# Fitting a nanobody to a nuclear transport factor 2 family protein

An arginine on one of the target's strands meets a glutamate, an aspartate and a tyrosine of the starting nanobody. The target is a nuclear transport factor 2 family protein from Phenylobacterium, and the site mixes such basic residues with aromatic and aliphatic ones.

Target sequence: MRRFILGAALALGCAMPAVAADAEDAAIVAQIERFFGAMRAQDTATLKAILVDDAALTAQRVRPEGVQLRRYVGREWADSVGGQPGLDERVWDPLVMRRGPMAVVWAPYEFRLNGKTTHCGIDVFDMVKIEGAWRIAHLMWTQEPDGCAELKAPPKKR

Starting nanobody: DVQLVESGGGLVQPGGSLRLSCAASGRTSSIFVNGWFRQAPGKAREFVVAIERSVGKIDAVSLEGRFTISRDNAKNTVYLQINSLRPEDTAVYYCASSSYPIFSYSEIESGMQYWGQGTLVTVSS

A model of the two together, with the target as the first chain:
């Protein structure tokens, strides 16, 4: 399993061979970042373009009495959130698993509303490559108001 | 704009049940969240129950199990069923709505955009 690491300084004069898997993983992560950028920009059209036409979304709220599921039609969700200012979701350390035109991405996330963190959780993206572009077929996430400190903590030493 | 009108309040005996209605008019297709709140005399307004637009099954968040929310899309009406009524349930009950999903359950009241004027429920001793 390959972790996607960002932030390396560009090394001049070294043309490292790009593994095709690395290039596709970068394209997948770029589409996810474009999706969140569209949320921040209230760009409903881009949200819908990245979601497949019949995409579904599933939120999980974990409570002491059990898991509560909430399911949305992707384009209705996009219409709702695309009209709302102040949304800011960001992920870190995305883990990409890919085979051909299918990928799954597991990523911790933080959600802010008008600059205030409301919760963190895990995003799971089911991605499909259609006509040369990676799109979201399903997005599932946990909604964890008390989970931010643990999710942001450095990985424990092995 | 969305307008909300509650009805069904009144005087009830302890142990009874009551169904409140919230009729919505205006841009009702923009409604993503419906919620019920209540305010007892001398108390802060508190959250009771809410639902979000969802596929198939209606998922609700509730103060406690005696309160059940349901929706009739054909009538643009949301209902609050209150069972096993207690004197402590005496309050003005408000319906509310939002065009946005619930991002914070601890701040769900501040996320509501439209409010009804309320309906009084009195549970006699």
């Amino acid at each position: 399993m390959r972790r996607f690491i960002l932030g390396a300084a560009l090394a001049l004069g070294c043309a490292m061979p790009a593994v095709a898997a690395d290039a596709e993983d970068a394209a997948i992560v770029a589409q996810i970042e474009r999706f969140f950028g569209a949320m921040r920009a209230q760009d409903t059209a881009t949200l819908k373009a990245i979601l497949v036409d019949d995409a579904a979304l599933t939120a999980q709220r974990v409570r002491p009495e059990g898991v509560q599921l909430r399911r949305y039609v992707g384009r209705e969700w996009a219409d709702s959130v695309g009209g709302q200012p102040g949304l800011d979701e960001r992920v870190w350390d995305p883990l990409v698993m890919r085979r051909g035109p299918m990928a799954v991405v597991w990523a911790p996330y933080e959600f802010r509303l008008n600059g205030k963190t409301t919760h963190c959780g895990i995003d799971v993206f089911d991605m499909v490559k259609i006509e040369g572009a990676w799109r979201i077929a399903h997005l599932m996430w946990t909604q964890e108001p008390d989970g931010c400190a643990e999710l942001k903590a450095p990985p424990k030493k092995r | 704009d969305v307008q909300l009108v509650e009805s069904g309040g009144g005087l009830v005996q302890p142990g009874g049940s009551l169904r409140l209605s919230c009729a919505a008019s205006g841009r009702t297709s923009s409604i993503f969240v419906n919620g019920w709140f209540r305010q007892a005399p001398g108390k802060a307004r508190e959250f009771v129950v809410a639902i979000e637009r969802s596929v198939g099954k209606i998922d609700a968040v509730s103060l406690e199990g005696r309160f059940t929310i349901s929706r009739d899309n054909a009538k643009n009406t949301v209902y609050l069923q209150i069972n096993s009524l207690r004197p402590e349930d005496t309050a003005v009950y408000y319906c509310a709505s939002s065009s946005y999903p619930i991002f914070s359950y601890s701040e769900i009241e501040s996320g509501m955009q439209y409010w009804g004027q309320g309906t009084l429920v009195t549970v006699s001793s």

Every structure and outcome here comes from prediction, not measurement. Residues are numbered sequentially along each chain, without an antibody numbering scheme.

At the start, Glu52 in the binder's CDR2 loop forms a salt bridge with that arginine, Arg70. Phe32 in CDR1 rests against target Tyr72, while CDR3 sets Phe103 against target Leu87 and Phe111.

## Round 1

With Glu52His, Asp59Asn, Ser99Tyr and Pro101Arg together, the design is expected to be a much weaker binder. Previously, both acidic residues met target Arg70, Ser99 grazed target Ser80, and Pro101 lay against target Val81. The variant has no reliable pose. Removing two negative charges and adding a positive one plausibly suits this basic site poorly, but no single replacement can be blamed.

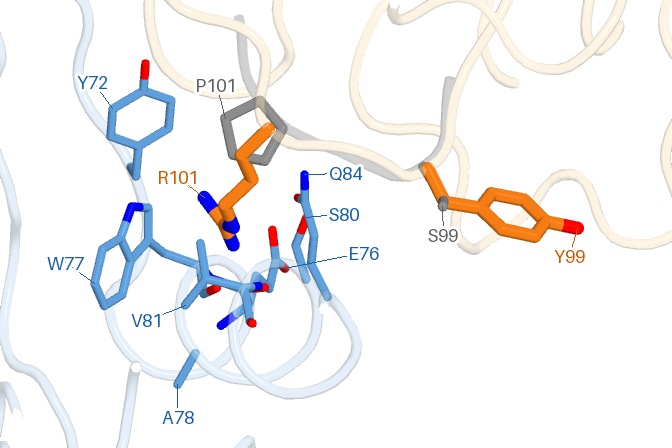
Pro101Arg and Ser99Tyr are laid onto the earlier pose near target Tyr72, Trp77, Ser80 and Val81, with old side chains gray, new ones orange and target residues blue. Here and below, any dashes link polar atoms that lie close in one sampled model; a bond that most other predictions lack is treated as absent in the text.

## Round 2

Phe32Arg, again made on the starting design, is expected to reduce affinity sharply. The CDR1 ring lay against target Tyr72 and Ser80, and with arginine the binder cannot be placed confidently. A flexible, charged side chain is probably a poor substitute for that flat, nonpolar surface.

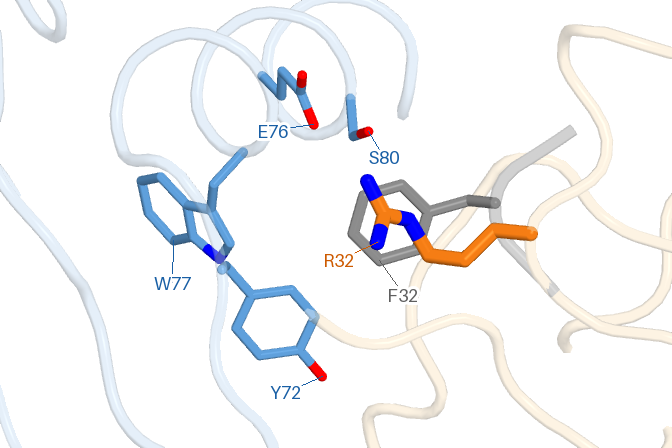
Phe32Arg is shown with target Tyr72, Glu76, Trp77 and Ser80.

## Round 3

The modelled interface deteriorates badly with Pro101Asp. Proline contacted Val81 on a target helix, whereas the variant finds no convincing pose. The likely cost is stripping water from a carboxylate beside a nonpolar group.

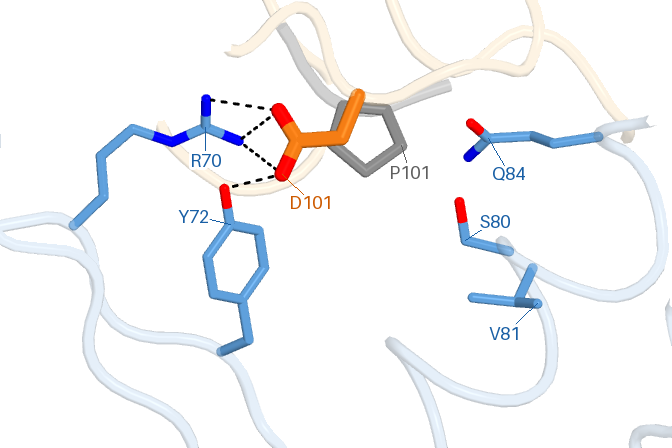
Pro101Asp is shown near target Tyr72, Ser80, Val81 and Gln84.

## Round 4

Ser104Asn is expected to give a weaker binder. Serine and the larger asparagine both sit against target Thr118, so the contacts of this CDR3 position do not explain the loss. The starting sequence remains the best design so far.

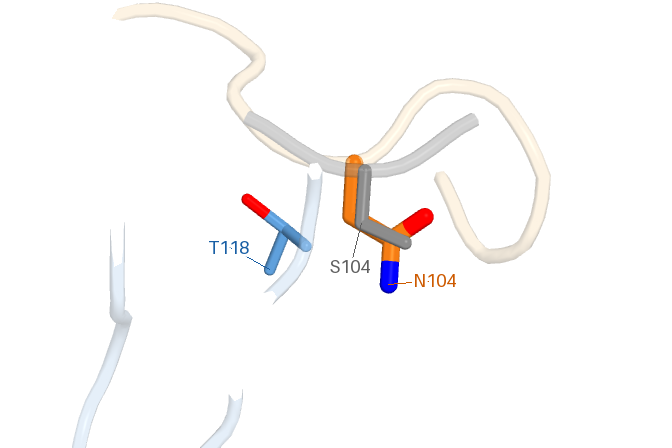
Ser104Asn appears beside target Thr118.

## Round 5

With Pro101Val and Tyr105Phe, both in CDR3, the modelled interface improves. Position 101 trades its contact with target Val81 for a backbone hydrogen bond to target Ser80. Phe105 still lies against target Arg61 and Arg70 but loses the tyrosine's hydrogen bond to Arg70, which gains one from the backbone of binder Ile102.

Replacing proline may let the loop settle differently while staying nonpolar, though the two effects cannot be separated. Both replacements are carried forward.

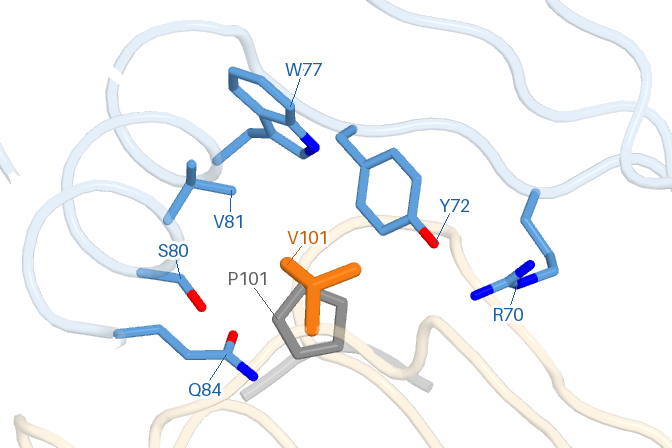
Pro101Val is shown among target Arg70, Tyr72, Trp77, Ser80 and Val81.

## Round 6

Val55Asn, Tyr100Gly, Phe103Tyr and Phe105Tyr are together expected to enhance affinity. In CDR2, Val55 had no stable contact in the preceding design, while Asn55 lies against target Arg70 and hydrogen-bonds to the backbone of target Arg71. Gly100 gives up the tyrosine's packing against target Gln84.

Tyr103 stays on target Leu87 and Phe111, exchanges target Gln84 for Met39, and hydrogen-bonds to target Trp77, although its backbone bond to target Gln143 lapses. Tyrosine seems suited to a nonpolar patch with a polar partner nearby. The restored Tyr105 recovers its hydrogen bond to target Arg70.

Elsewhere, CDR3 loses its backbone bonds to target Ser80 and gains contacts with target Trp77, Gly83 and Gln84. All four replacements are kept, and the credit belongs to the set.

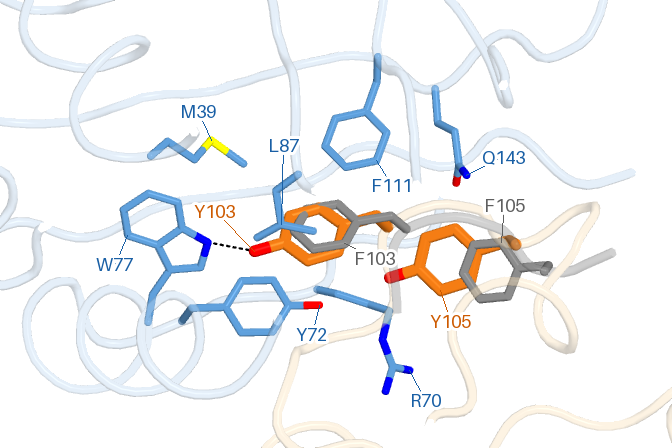
Phe103Tyr and Phe105Tyr are shown with target Met39, Arg70, Trp77, Leu87 and Phe111.

## Round 7

Combining Ser54Ala, Ser98Asp, Ser99Asn and Gly100Tyr is expected to make a far weaker binder. Ser99 rested on target Gly83, and the other three only brushed the target. No dependable pose remains to explain the loss. The CDR3 loop may no longer have room for tyrosine at 100, but any of the four could be responsible.

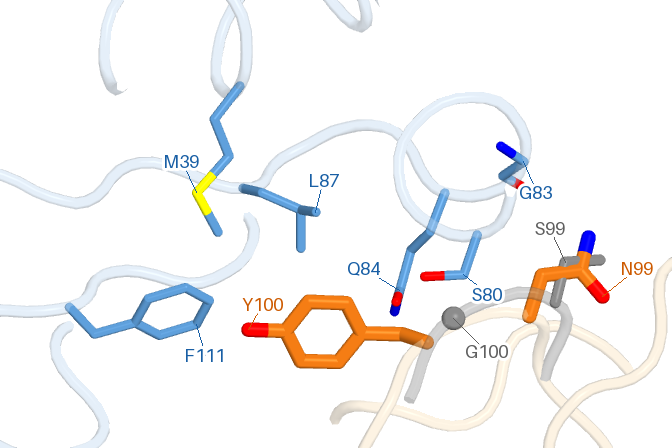
Gly100Tyr and Ser99Asn are laid onto the earlier pose near target Ser80, Gly83, Gln84 and Leu87.

## Round 8

Ser99Arg alone improves the modelled interface and joins the best design so far. Like serine, arginine lies against target Gly83, and no new salt bridge appears. The longer side chain might cover more of this helical surface, but the contacts leave the gain unexplained.

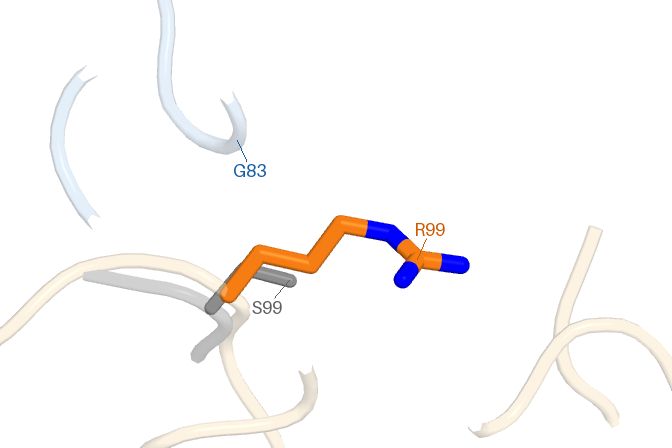
Ser99Arg appears beside target Gly83.

## Round 9

Ile58Tyr with Asp59Arg is expected to reduce affinity greatly. Ile58 only skimmed target Arg70, and Asp59 no longer had a consistent partner, yet the variant cannot be placed reliably. Charge reversal near the target's arginines could cause repulsion, or the bulkier ring could crowd CDR2.

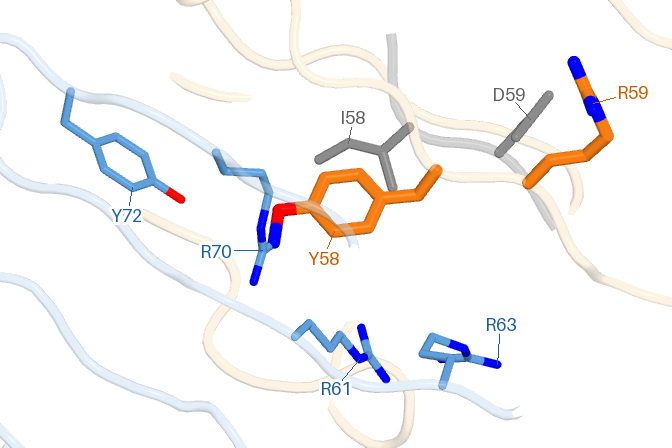
Ile58Tyr and Asp59Arg are shown with target Arg61, Arg63, Arg70 and Tyr72.

## Round 10

With Gly56Pro, the design is expected to be a stronger binder. Glycine made no lasting contact, whereas the proline backbone accepts a hydrogen bond from target Arg70. Proline restricts backbone motion and may hold CDR2 in a suitable shape. In CDR3, Tyr105 gains packing and a backbone bond with target Gln143, and Ser106 reaches target Pro145. The replacement is carried forward.

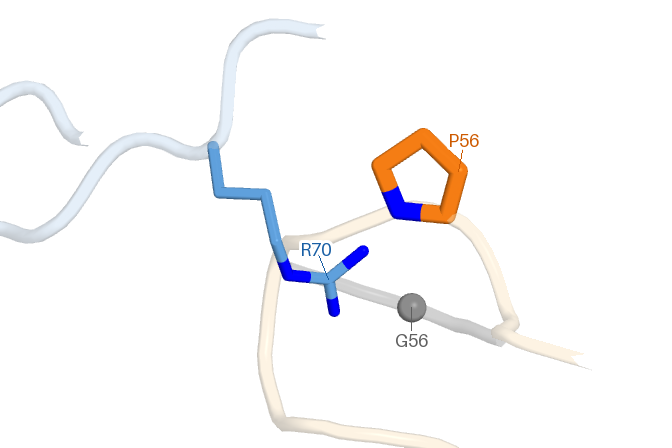
Gly56Pro appears beside target Arg70.

## Round 11

Ser104Asp leaves predicted affinity about the same and is not adopted. Aspartate keeps serine's contact with target Thr118. Binder Tyr105 gains a hydrogen bond to target Arg70, while binder Tyr103 picks up target Gln84 but loses Met39 and a backbone bond to Gln143. Such shifts may roughly cancel.

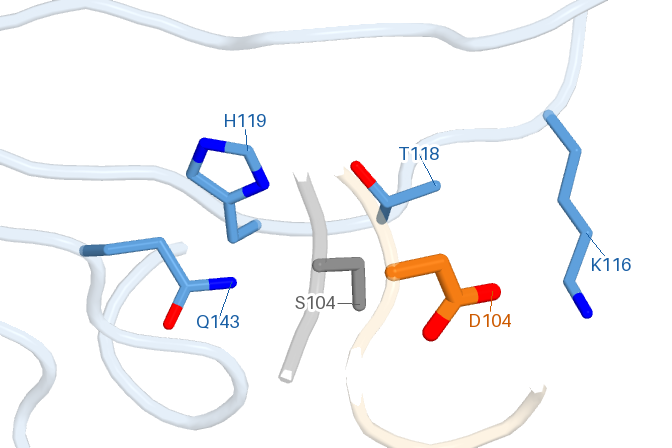
Ser104Asp is shown with target Lys116, Thr118, His119 and Gln143.

## Round 12

Under Arg99Lys, Val101Leu, Tyr103Val and Ser104Arg, the modelled interface deteriorates severely. Lys99 only grazes target Gly83, and Leu101 meets target Ser80 instead of Tyr72 and Trp77. Val103 keeps target Phe111 and reaches Leu113 and Thr118, but gives up Met39, Leu87 and the hydrogen bond to Trp77. Arg104 still contacts target Thr118.

Valine is probably too short to fill the tyrosine's place, although that effect is not isolated from the other three.

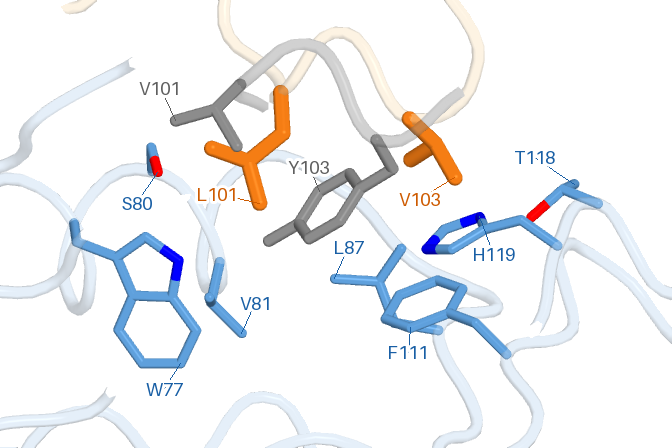
Tyr103Val and Val101Leu are shown with target Trp77, Ser80, Leu87, Phe111 and Thr118.

## Round 13

Lys57Gln is expected to reduce affinity. The CDR2 lysine made only glancing contact with target Arg70, and glutamine has no steady partner. Farther away, binder Tyr105 loses its packing on target Arg70 and its backbone bond to target Gln143, and binder Ser106 leaves target Pro145. This suggests an indirect effect on how the binder sits.

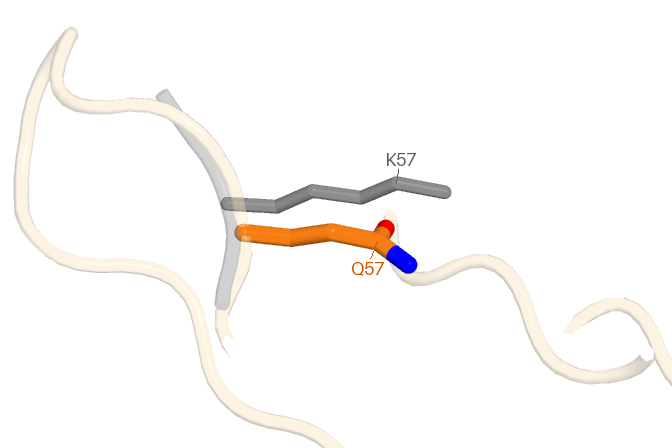
Lys57Gln is shown with no target residue close enough to draw.

## Round 14

A much weaker binder is expected from Glu52Ala, Ile58Pro, Ser98His and Ser106Gly. Before the change, Glu52 paired with target Arg70 and hydrogen-bonded to target Tyr72. Ile58 lay on target Arg70, Ser98 brushed target Gln84, and Ser106 met target Pro145. No trustworthy pose emerges afterward. Losing the carboxylate is a plausible cause, but introducing proline and glycine could also reshape both loops.

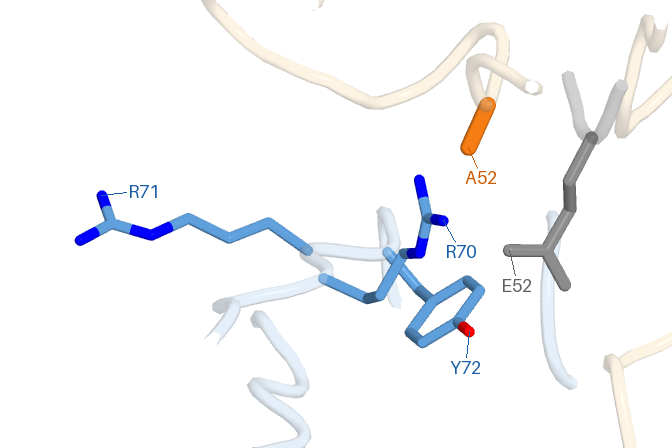
Glu52Ala is shown with target Arg70, Arg71 and Tyr72.

## Round 15

Pairing Lys57Gln with Ser104Asp leaves the modelled interface about as good as before, and neither is kept. Position 57 now brushes target Gln68 instead of Arg70, while position 104 stays on target Thr118. Since Lys57Gln alone was unfavorable, aspartate appears to offset it, though the contacts do not show how.

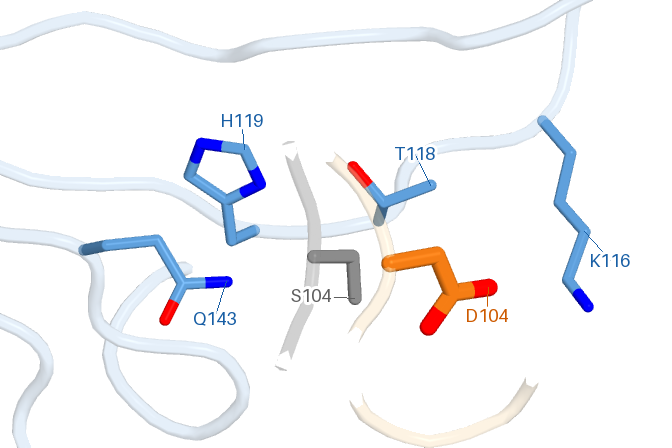
Ser104Asp appears near target Lys116, Thr118, His119 and Gln143.

## Round 16

Ile58Leu is expected to have little effect on affinity. Leucine, similar in size and equally nonpolar, keeps the contact with target Arg70 and adds target Arg61. Binder Glu107 meanwhile loses its salt bridge to target Lys116, perhaps balancing the gain. Isoleucine stays.

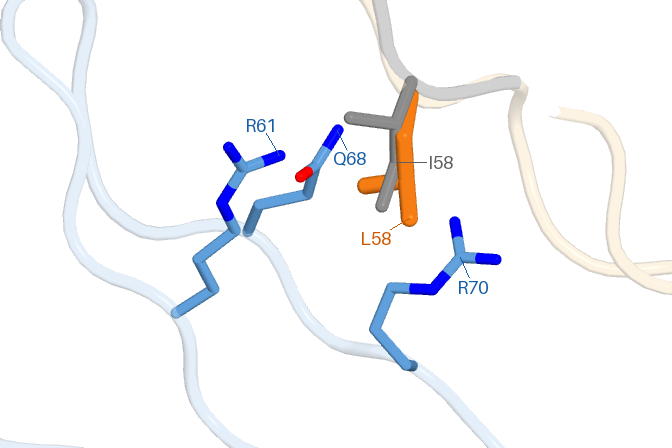
Ile58Leu is shown with target Arg61, Gln68 and Arg70.

## Round 17

Predicted affinity holds roughly steady with Ser54Gly, which is set aside. Serine had no regular partner, and glycine scarcely reaches target Arg71. Binder Asn55 and Ser106 lose packing against target Arg71 and Pro145, respectively, at no evident cost.

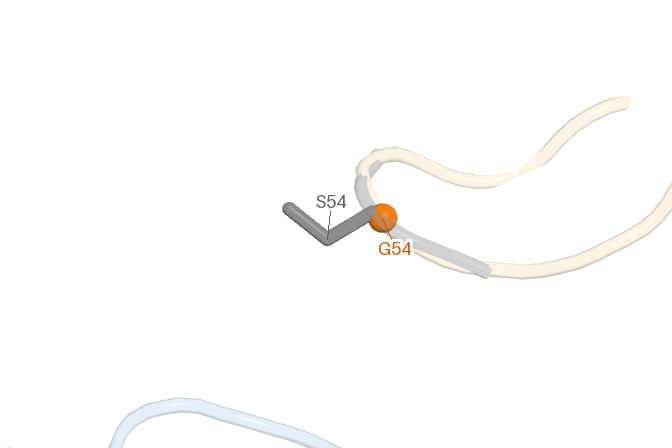
Ser54Gly is shown with no target residue within drawing distance.

## Round 18

Ile58Leu and Ser104Asp together are expected to give a binder of similar strength, so the best design so far stands. The two positions keep their respective contacts with target Arg70 and Thr118. As in the other Asp104 variants, binder Tyr103 exchanges target Met39 for Gln84, with no clear net benefit.

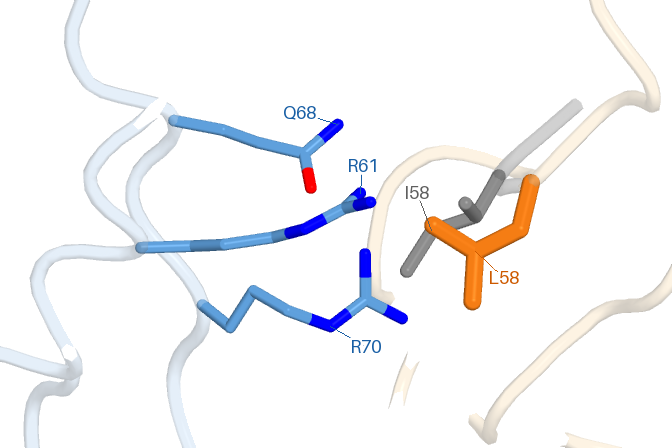
Ile58Leu appears near target Arg61, Gln68 and Arg70.

## The final design and what the target wants

The overall best is the design from round 10, carrying Val55Asn, Gly56Pro, Ser99Arg, Tyr100Gly, Pro101Val and Phe103Tyr. Its interface is confidently modelled, and it is expected to be a much stronger binder than the starting nanobody.

Final sequence: DVQLVESGGGLVQPGGSLRLSCAASGRTSSIFVNGWFRQAPGKAREFVVAIERSNPKIDAVSLEGRFTISRDNAKNTVYLQINSLRPEDTAVYYCASSRGVIYSYSEIESGMQYWGQGTLVTVSS

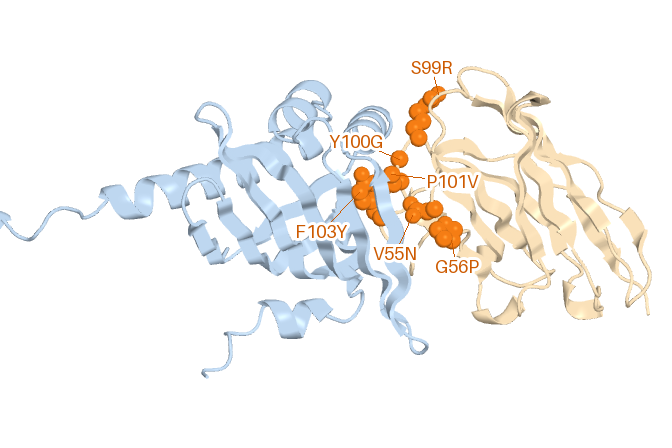
The whole final complex shows the target in pale blue, the binder in pale orange and the side chains that differ from the start as orange spheres.

Along the target's basic strands, the predictions favor an acidic side chain at binder position 52 to pair with target Arg70, a hydrogen-bonding asparagine at 55, and proline at 56. An aliphatic residue at binder position 58 and an aromatic ring at 105 pack against the same arginine.

Toward the target's helices, they favor an aromatic residue at binder position 32, arginine at 99, glycine at 100 and a compact nonpolar residue at 101. Tyrosine at 103 covers target Met39, Leu87 and Phe111 while hydrogen-bonding to target Trp77. Of the retained replacements, only Ser99Arg and Gly56Pro show their benefit alone, and the rest are supported as combinations.

The predictions disfavor arginine at binder position 32, aspartate at 101 and asparagine at 104, although aspartate at 104 is tolerated. Glutamine at 57 is unfavorable on its own. They also weigh against combinations that remove the acidic residues of CDR2 or take away the ring at 103.